Researcher: The target is an extradiol ring-cleavage dioxygenase LigAB LigA subunit domain-containing protein from Chloroflexota: MSSLQLNAIATRALLDNQFQAAILNGPRRERLNDFDLSEEEIEAVMSIEAPNVDLFIRRLGHLMTTPHLAA

The starting antibody Fv, numbered sequentially along each chain, is: VH: DVQLQESGPSLVKPSQTLSLTCSVTGDSVAKRSWSWIRKFPGNRLEYMGYVRYDGNIYYNPSLKSRISITRDTSKNQYYLDLNSVTTEDTATYYCANVRGLYWGQGTLVTVSA VL: DIVLTQSPATLSVTPGNSVSLSCRASQSVKELVHWYQQKSHESPRLLIKAADERVSGIPSRFSGSGSGTDFTLSINSVETEDFGMYFCQQSLDHTMTFGGGTKLEIK

Modelled complex:
């Protein structure tokens, strides 16, 4: 499980405006490649549709508690 | 574009083992989490179990001593074995990814003497 | 096991009208309820994940809400292709469970 990696993405999206813009409206997959994520985890994050960072973080949090992604 | 296809017998006798194959195209069995789900007559769905991308497996406790899920990454397939079947195991069996985005067409398996 | 109770069992509606389908969990599942549609002779189709997140490609007339134990799938202006079965599913723990389903049929 990469809950540490998913939590790191959430933290960076809150603290780094350039990363936030890339995750919301830019090359999300390229930014996710900076993290040690499985292909399953990358596709799960890529499936998130969110108009703002708060909703993105909330939906990312759902992935952290999902059994097939949890350690 | 991911596609899943169930294959196996449509009729199994009581006390025998039901064995099904899910063939996956357009994605790697080794890189995703995959599940077996069945639908009984009367439209009740049961989540039978899944295998994670890292190889860890979870079985529904109601099936625990009878069920086996395995995979063969070289064939890009994963499998269901259900031992000691009864008529109550008659159902349509589906393979799917755990996230629920891709499903096979389903295969009806009838358990009858 | 976490039991999901769907109501009503059958919902009759005239196309163009709006409906709401209920899913109630026997214990809190946080926001980890997902909604599927299954039409006759088809496989289930994921509509909404994690209570309110519409899956890409699903029409905007479908929406979800809820948290904890009470969840709702809403369909605004039902179309003829929407008739069929609807199931909720929880993924709070490894023993994932489905609700009993709601049949949406033409009035």
């Amino acid at each position: 499980m990469s809950s540490l990696q998913l939590n790191a993405i959430a933290t960076r999206a809150l603290l780094d405006n350039q990363f936030q813009a890339a995750i919301l409206n830019g090359p999300r997959r390229e930014r996710l490649n900076d993290f040690d994520l499985s292909e399953e985890e990358i596709e799960a994050v890529m499936s998130i549709e969110a108009p703002n960072v708060d909703l993105f973080i909330r939906r990312l949090g759902h992935l952290m508690t999902t059994p097939h992604l949890a350690a | 574009d991911v596609q899943l296809q169930e294959s196996g017998p449509s009729l199994v006798k009581p006390s025998q083992t039901l064995s099904l194959t899910c063939s996956v195209t357009g994605d790697s069995v080794a890189k995703r989490s995959w599940s077996w789900i069945r639908k009984f007559p009367g439209n009740r769905l049961e989540y039978m179990g899944y295998v994670r991308y890292d190889g860890n497996i979870y079985y529904n406790p109601s099936l625990k001593s009878r069920i086996s899920i395995t995979r063969d990454t070289s064939k890009n397939q994963y499998y269901l074995d259900l031992n000691s079947v009864t008529t109550e195991d008659t159902a349509t069996y589906y393979c799917a990814n755990v996230r629920g985005l891709y499903w096979g067409q389903g295969t009806l398996v009838t358990v009858s003497a | 096991d976490i039991v999901l109770t769907q109501s009503p069992a059958t919902l009759s509606v005239t196309p163009g009208n709006s409906v709401s389908l209920s899913c109630r969990a026997s214990q809190s599942v946080k926001e980890l309820v997902h909604w599927y549609q299954q039409k006759s002779h088809e496989s289930p189709r994921l509509l909404i994940k994690a209570a309110d997140e519409r899956v890409s490609g699903i029409p905007s007339r479908f929406s979800g809400s809820g948290s904890g134990t009470d969840f709702t799938l809403s369909i605004n202006s039902v179309e003829t292709e929407d008739f069929g079965m609807y199931f909720c599913q929880q993924s709070l723990d490894h023993t994932m469970t489905f609700g009993g389903g709601t049949k949406l049929e033409i009035k």

Modeller: All structures and binding effects here are predicted, not measured.

Researcher: What does the first step, light H94W in CDR-L3, do?

Modeller: Computed binding goes down sharply. Light His94 rests against target Pro67, whereas the tryptophan variant has no reliable pose. The larger ring may not fit there.

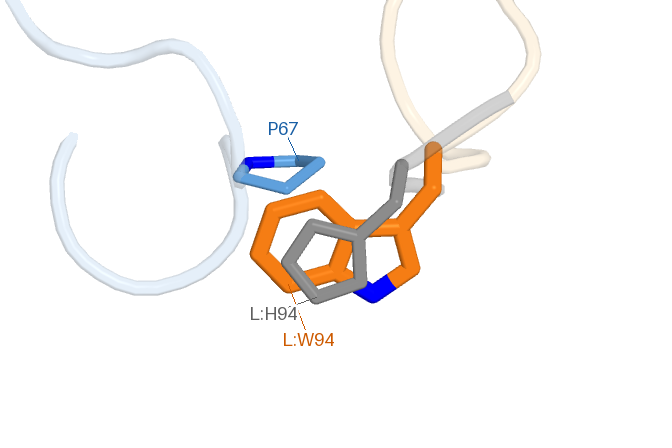
Light H94W beside target Pro67, with the old side chain gray, the new one orange and the target blue. Here and below, any dashes link polar atoms that lie close in one sampled model; the discussion ignores those that don't recur across predictions.

Researcher: And light M96L, in the same loop?

Modeller: It ranks about the same, so the starting design remains the reference. Methionine touches target Pro67 while leucine makes no lasting contact, suggesting that this packing contributes little.

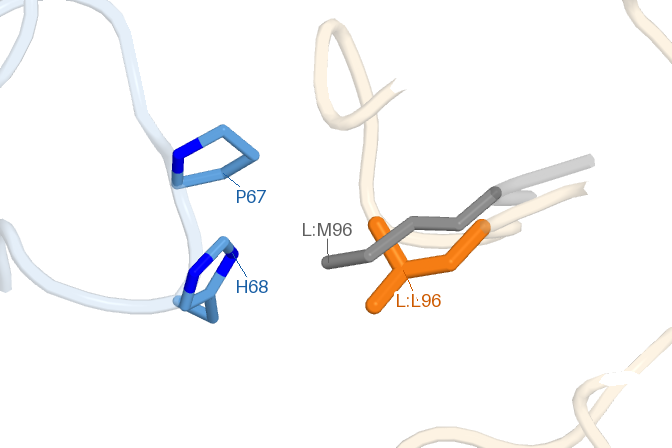
Light M96L with target Pro67 and His68.

Researcher: What about heavy S33L + R52L with light R54N + S56Y?

Modeller: That ranks far worse. In the reference, the heavy Ser33 backbone hydrogen-bonds to target Glu40, and heavy Arg52 lies against target His68 and bonds to the Ala70 backbone. Both light residues only graze target Glu49. The variant cannot be placed confidently, and no single mutation can be blamed.

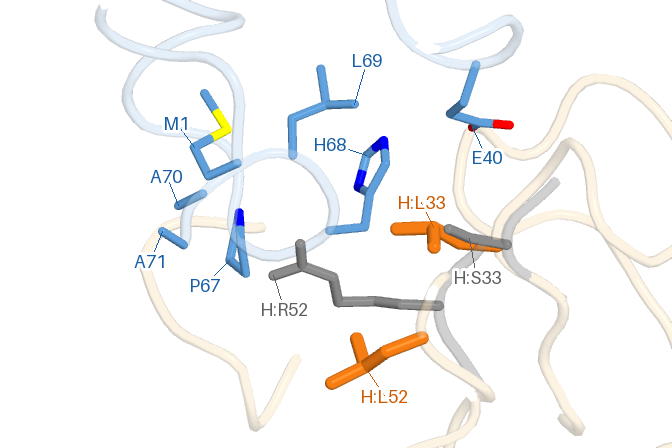
Heavy S33L + R52L overlaid on the reference pose, near target Glu40, His68 and Ala70.

Researcher: How does light A50L in CDR-L2 fare?

Modeller: It is predicted to impair binding. Alanine sits against His62 on a target helix, and with leucine the pose becomes uncertain. Space there may be limited to a small side chain.

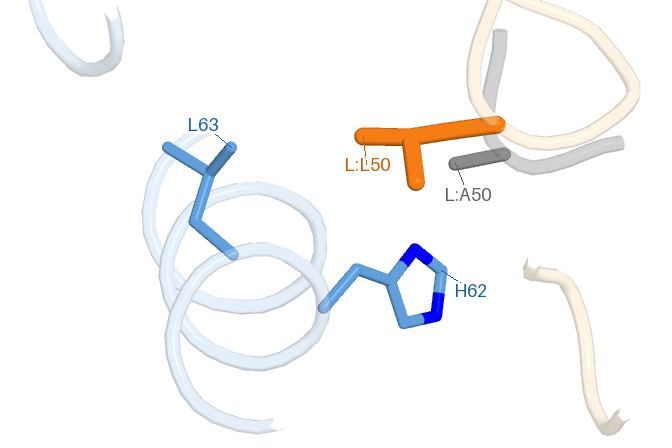
Light A50L with target His62 and Leu63.

Researcher: And light H94L?

Modeller: It ranks worse, with no dependable pose to show what replaces histidine's contact with target Pro67. Since both leucine and tryptophan fall short, histidine's particular shape or polarity probably matters.

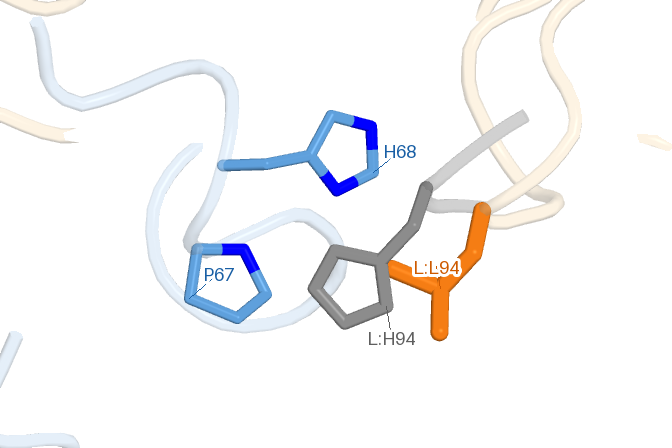
Light H94L with target Pro67 and His68.

Researcher: What happens with heavy Y53M and light E31S + D52P + S56N?

Modeller: Computed binding drops steeply. Heavy Tyr53 normally meets target Ser38 and Glu40. Light Glu31 forms a salt bridge with target Arg58 and a hydrogen bond with His62, while light Asp52 pairs with target Arg58 and Arg59. Light Ser56 is peripheral. Removing acids opposite those arginines could be costly, but the mutations come together and leave the pose unresolved.

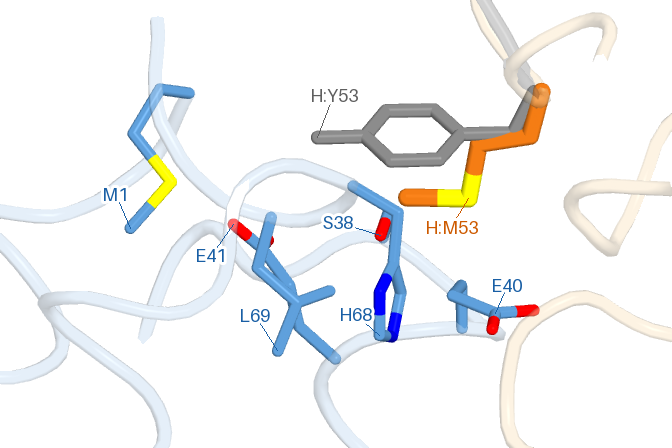
Heavy Y53M overlaid on the reference pose, near target Ser38, Glu40 and Glu41.

Researcher: What about heavy V98P in CDR-H3?

Modeller: It ranks better and becomes the reference. Valine and proline both lie against target His68, so that contact does not explain the gain. Proline restricts the backbone and may hold the loop in a useful shape.

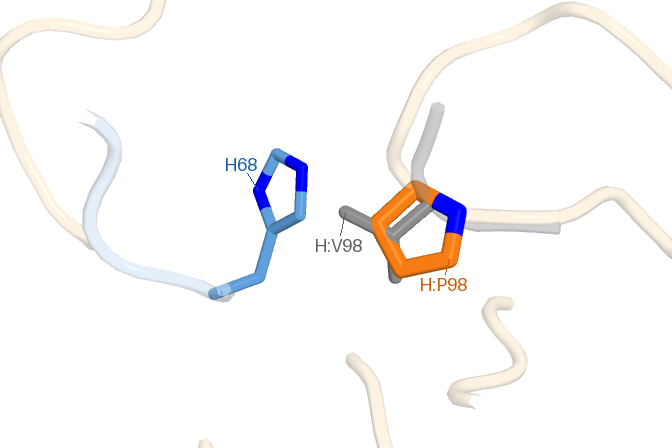
Heavy V98P with target His68.

Researcher: How about heavy Y53S + R99L with light S91D + M96E?

Modeller: Computed binding goes down. Heavy Tyr53, which in this reference also hydrogen-bonds to target Glu41 and the Met1 backbone, gives way to a serine that hardly reaches the target. Heavy Leu99 touches target Ala44 and His68 but lacks arginine's bond to Ser47. Light Glu96 loses most of methionine's packing, now against target His68. Light Asp91 gains a hydrogen bond to that histidine, and heavy Ser33 one to its backbone, but the losses apparently outweigh them.

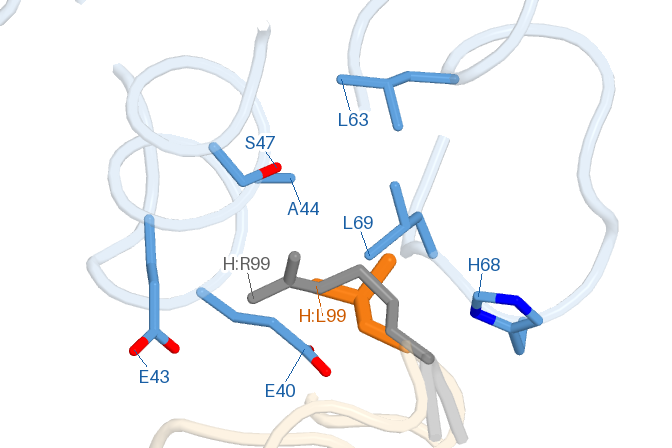
Heavy R99L with target Ala44, Ser47 and His68.

Researcher: And heavy K31N + S33K + R52M with light H94I?

Modeller: This step is predicted to impair binding severely. It alters heavy Lys31 beside target Glu39, heavy Ser33 at Glu40, heavy Arg52 at His68 and Ala70, and light His94 at Pro67. No trustworthy pose emerges. The result fits the earlier losses at light position 94, without isolating that cause.

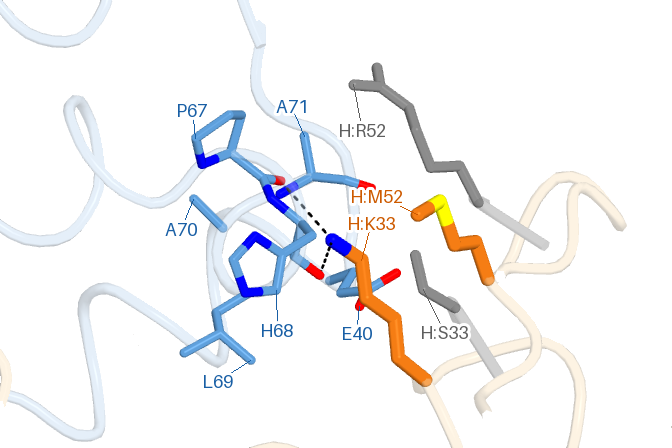
Heavy S33K + R52M with target Glu40, His68 and Ala70.

Researcher: What does light S91D in CDR-L3 do alone?

Modeller: Computed binding goes up strongly, making this the reference. Serine only skims target Thr65, Thr66 and Pro67. Aspartate hydrogen-bonds to target Thr66 through both backbone and side chain, and bonds to and rests against His68. Its carboxylate seems well suited to these hydrogen-bond donors.

Elsewhere, heavy Arg32 gains a salt bridge to target Glu40, light Glu53 settles against target Glu49, and heavy Tyr53 trades its bond to target Met1 for contact with Leu69. The mutations that accompanied S91D earlier evidently masked its benefit.

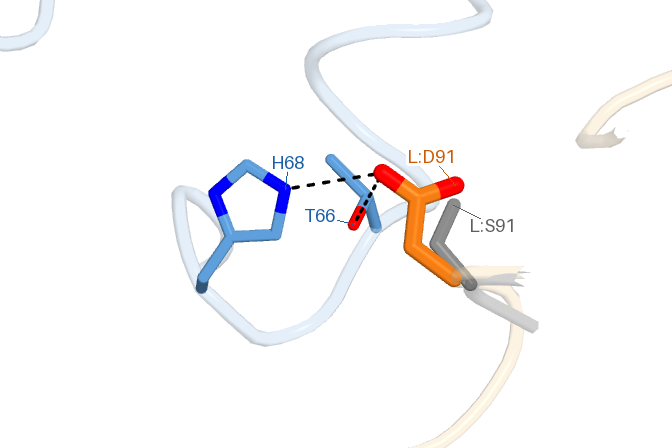
Light S91D with target Thr66 and His68.

Researcher: What about heavy K31A + R32G with light D91T + D93L?

Modeller: The combination ranks far worse. It strips away the heavy side chains meeting target Glu39, Glu40 and Glu43, along with the light Asp91 carboxylate. Light Asp93 only brushes target Pro67. Losing light Asp91 plausibly contributes, though there is no reliable pose to confirm it.

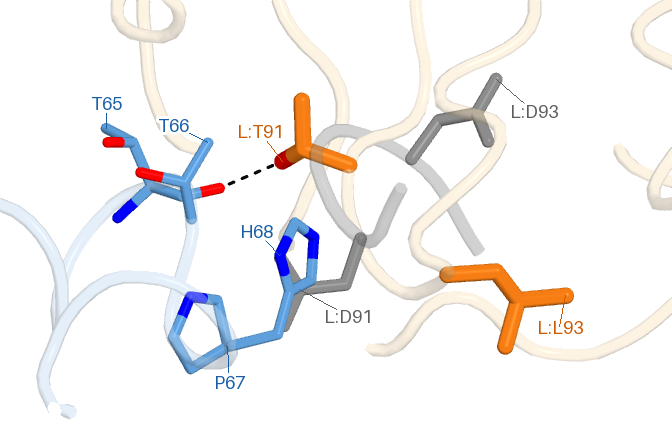
Light D91T + D93L with target Thr66, Pro67 and His68.

Researcher: And light D93T?

Modeller: Computed binding is essentially unchanged, and the reference stays. Either residue makes only glancing contact with target Pro67. Heavy Arg32 gains a salt bridge to target Glu39 but loses its packing against Glu43.

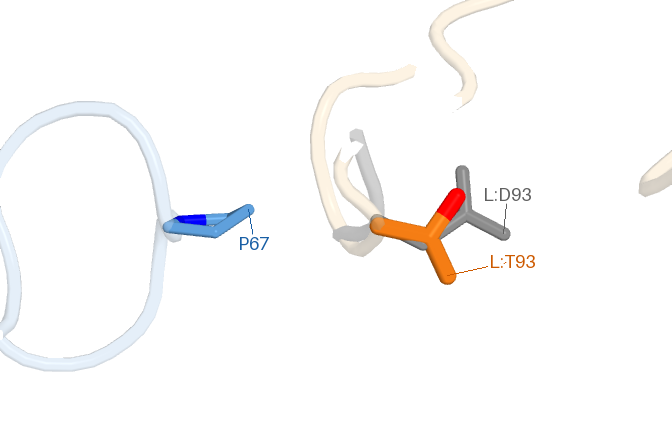
Light D93T with target Pro67.

Researcher: How does heavy A30S + R32L + N56T with light D93S fare?

Modeller: It is predicted to improve binding and becomes the reference. Heavy Leu32 lies against target Glu39 and Glu40, giving up arginine's salt bridge to Glu40 and contact with Glu43. Leucine may suit the glutamates' carbon stems. Heavy positions 30 and 56 still make no stable contact, light position 93 stays marginal, and heavy Tyr53 loses target Leu69. These contacts do not clearly explain the gain, which belongs to the whole set.

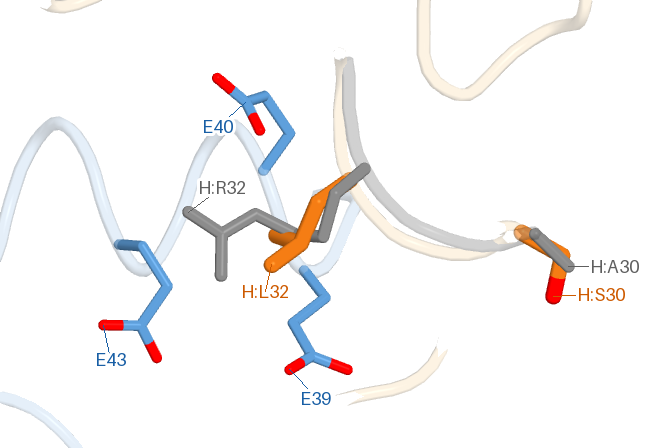
Heavy A30S + R32L with target Glu39, Glu40 and Glu43.

Researcher: What about heavy S33R + R99Y + L101H with light E31F?

Modeller: Computed binding falls a long way. In the reference, heavy Ser33 contacts target Glu40, while heavy Arg99 forms a salt bridge with it and lies along Glu43 and Ala44. Heavy Leu101 grazes target Ser47, and light Glu31 meets target His62. Crowding or the lost charge pair could be responsible, but the variant's placement is uncertain.

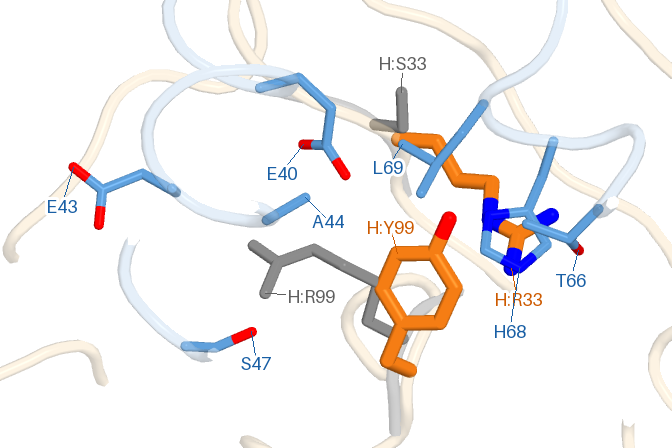
Heavy S33R + R99Y overlaid on the reference pose, near target Glu40, Glu43 and Ala44.

Researcher: And heavy P98N?

Modeller: It ranks much worse. Asparagine still touches target His68, and heavy Ser33 even gains a hydrogen bond to target Glu40, so contacts do not account for the loss. Proline's advantage over both valine and asparagine may lie in loop shape.

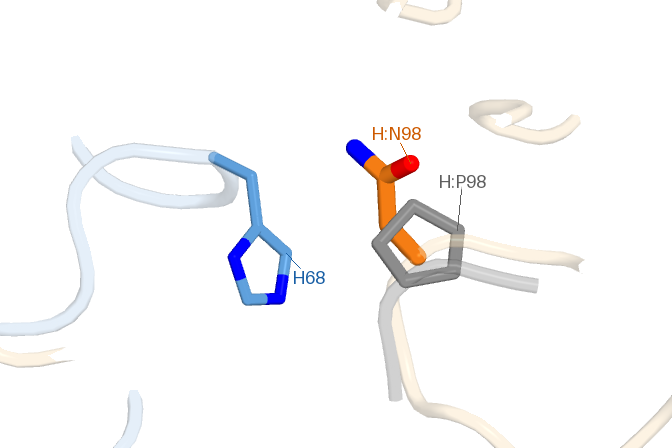
Heavy P98N with target His68.

Researcher: Which design is best overall?

Modeller: The one carrying heavy A30S + R32L + N56T + V98P and light S91D + D93S. It ranks far better than the start and has a confidently predicted interface: VH: DVQLQESGPSLVKPSQTLSLTCSVTGDSVSKLSWSWIRKFPGNRLEYMGYVRYDGTIYYNPSLKSRISITRDTSKNQYYLDLNSVTTEDTATYYCANPRGLYWGQGTLVTVSA VL: DIVLTQSPATLSVTPGNSVSLSCRASQSVKELVHWYQQKSHESPRLLIKAADERVSGIPSRFSGSGSGTDFTLSINSVETEDFGMYFCQQDLSHTMTFGGGTKLEIK

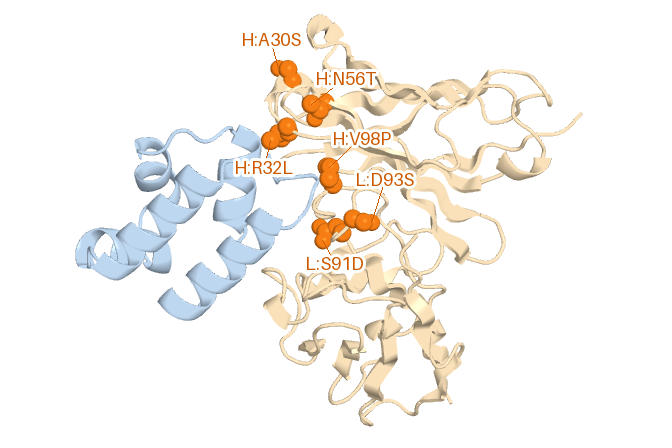
The final complex, with the target pale blue, the binder pale orange and side chains that differ from the start as orange spheres.

Researcher: What does this target want from a binder?

Modeller: The predictions most clearly favor aspartate at light 91, bonding to target Thr66 and His68, and proline at heavy 98, against that same histidine. They also favor keeping light His94 at target Pro67 and a small light Ala50 at target His62.

Less directly, they support matching the target's charges, with light Asp52 and Glu53 facing its Arg58 and Arg59 patch, and heavy Arg99 facing its Glu40. Around that glutamate sit nonpolar Leu32, small Ser33 and aromatic Tyr53 of the heavy chain, while heavy Arg52 bonds to the backbone of the target's tail. None of these is tested alone.

Light positions 93 and 96 appear to tolerate modest changes. The predictions argue against hydrophobic replacements at light 94, extra bulk at light 50, asparagine at heavy 98, and replacing several established polar contacts at once.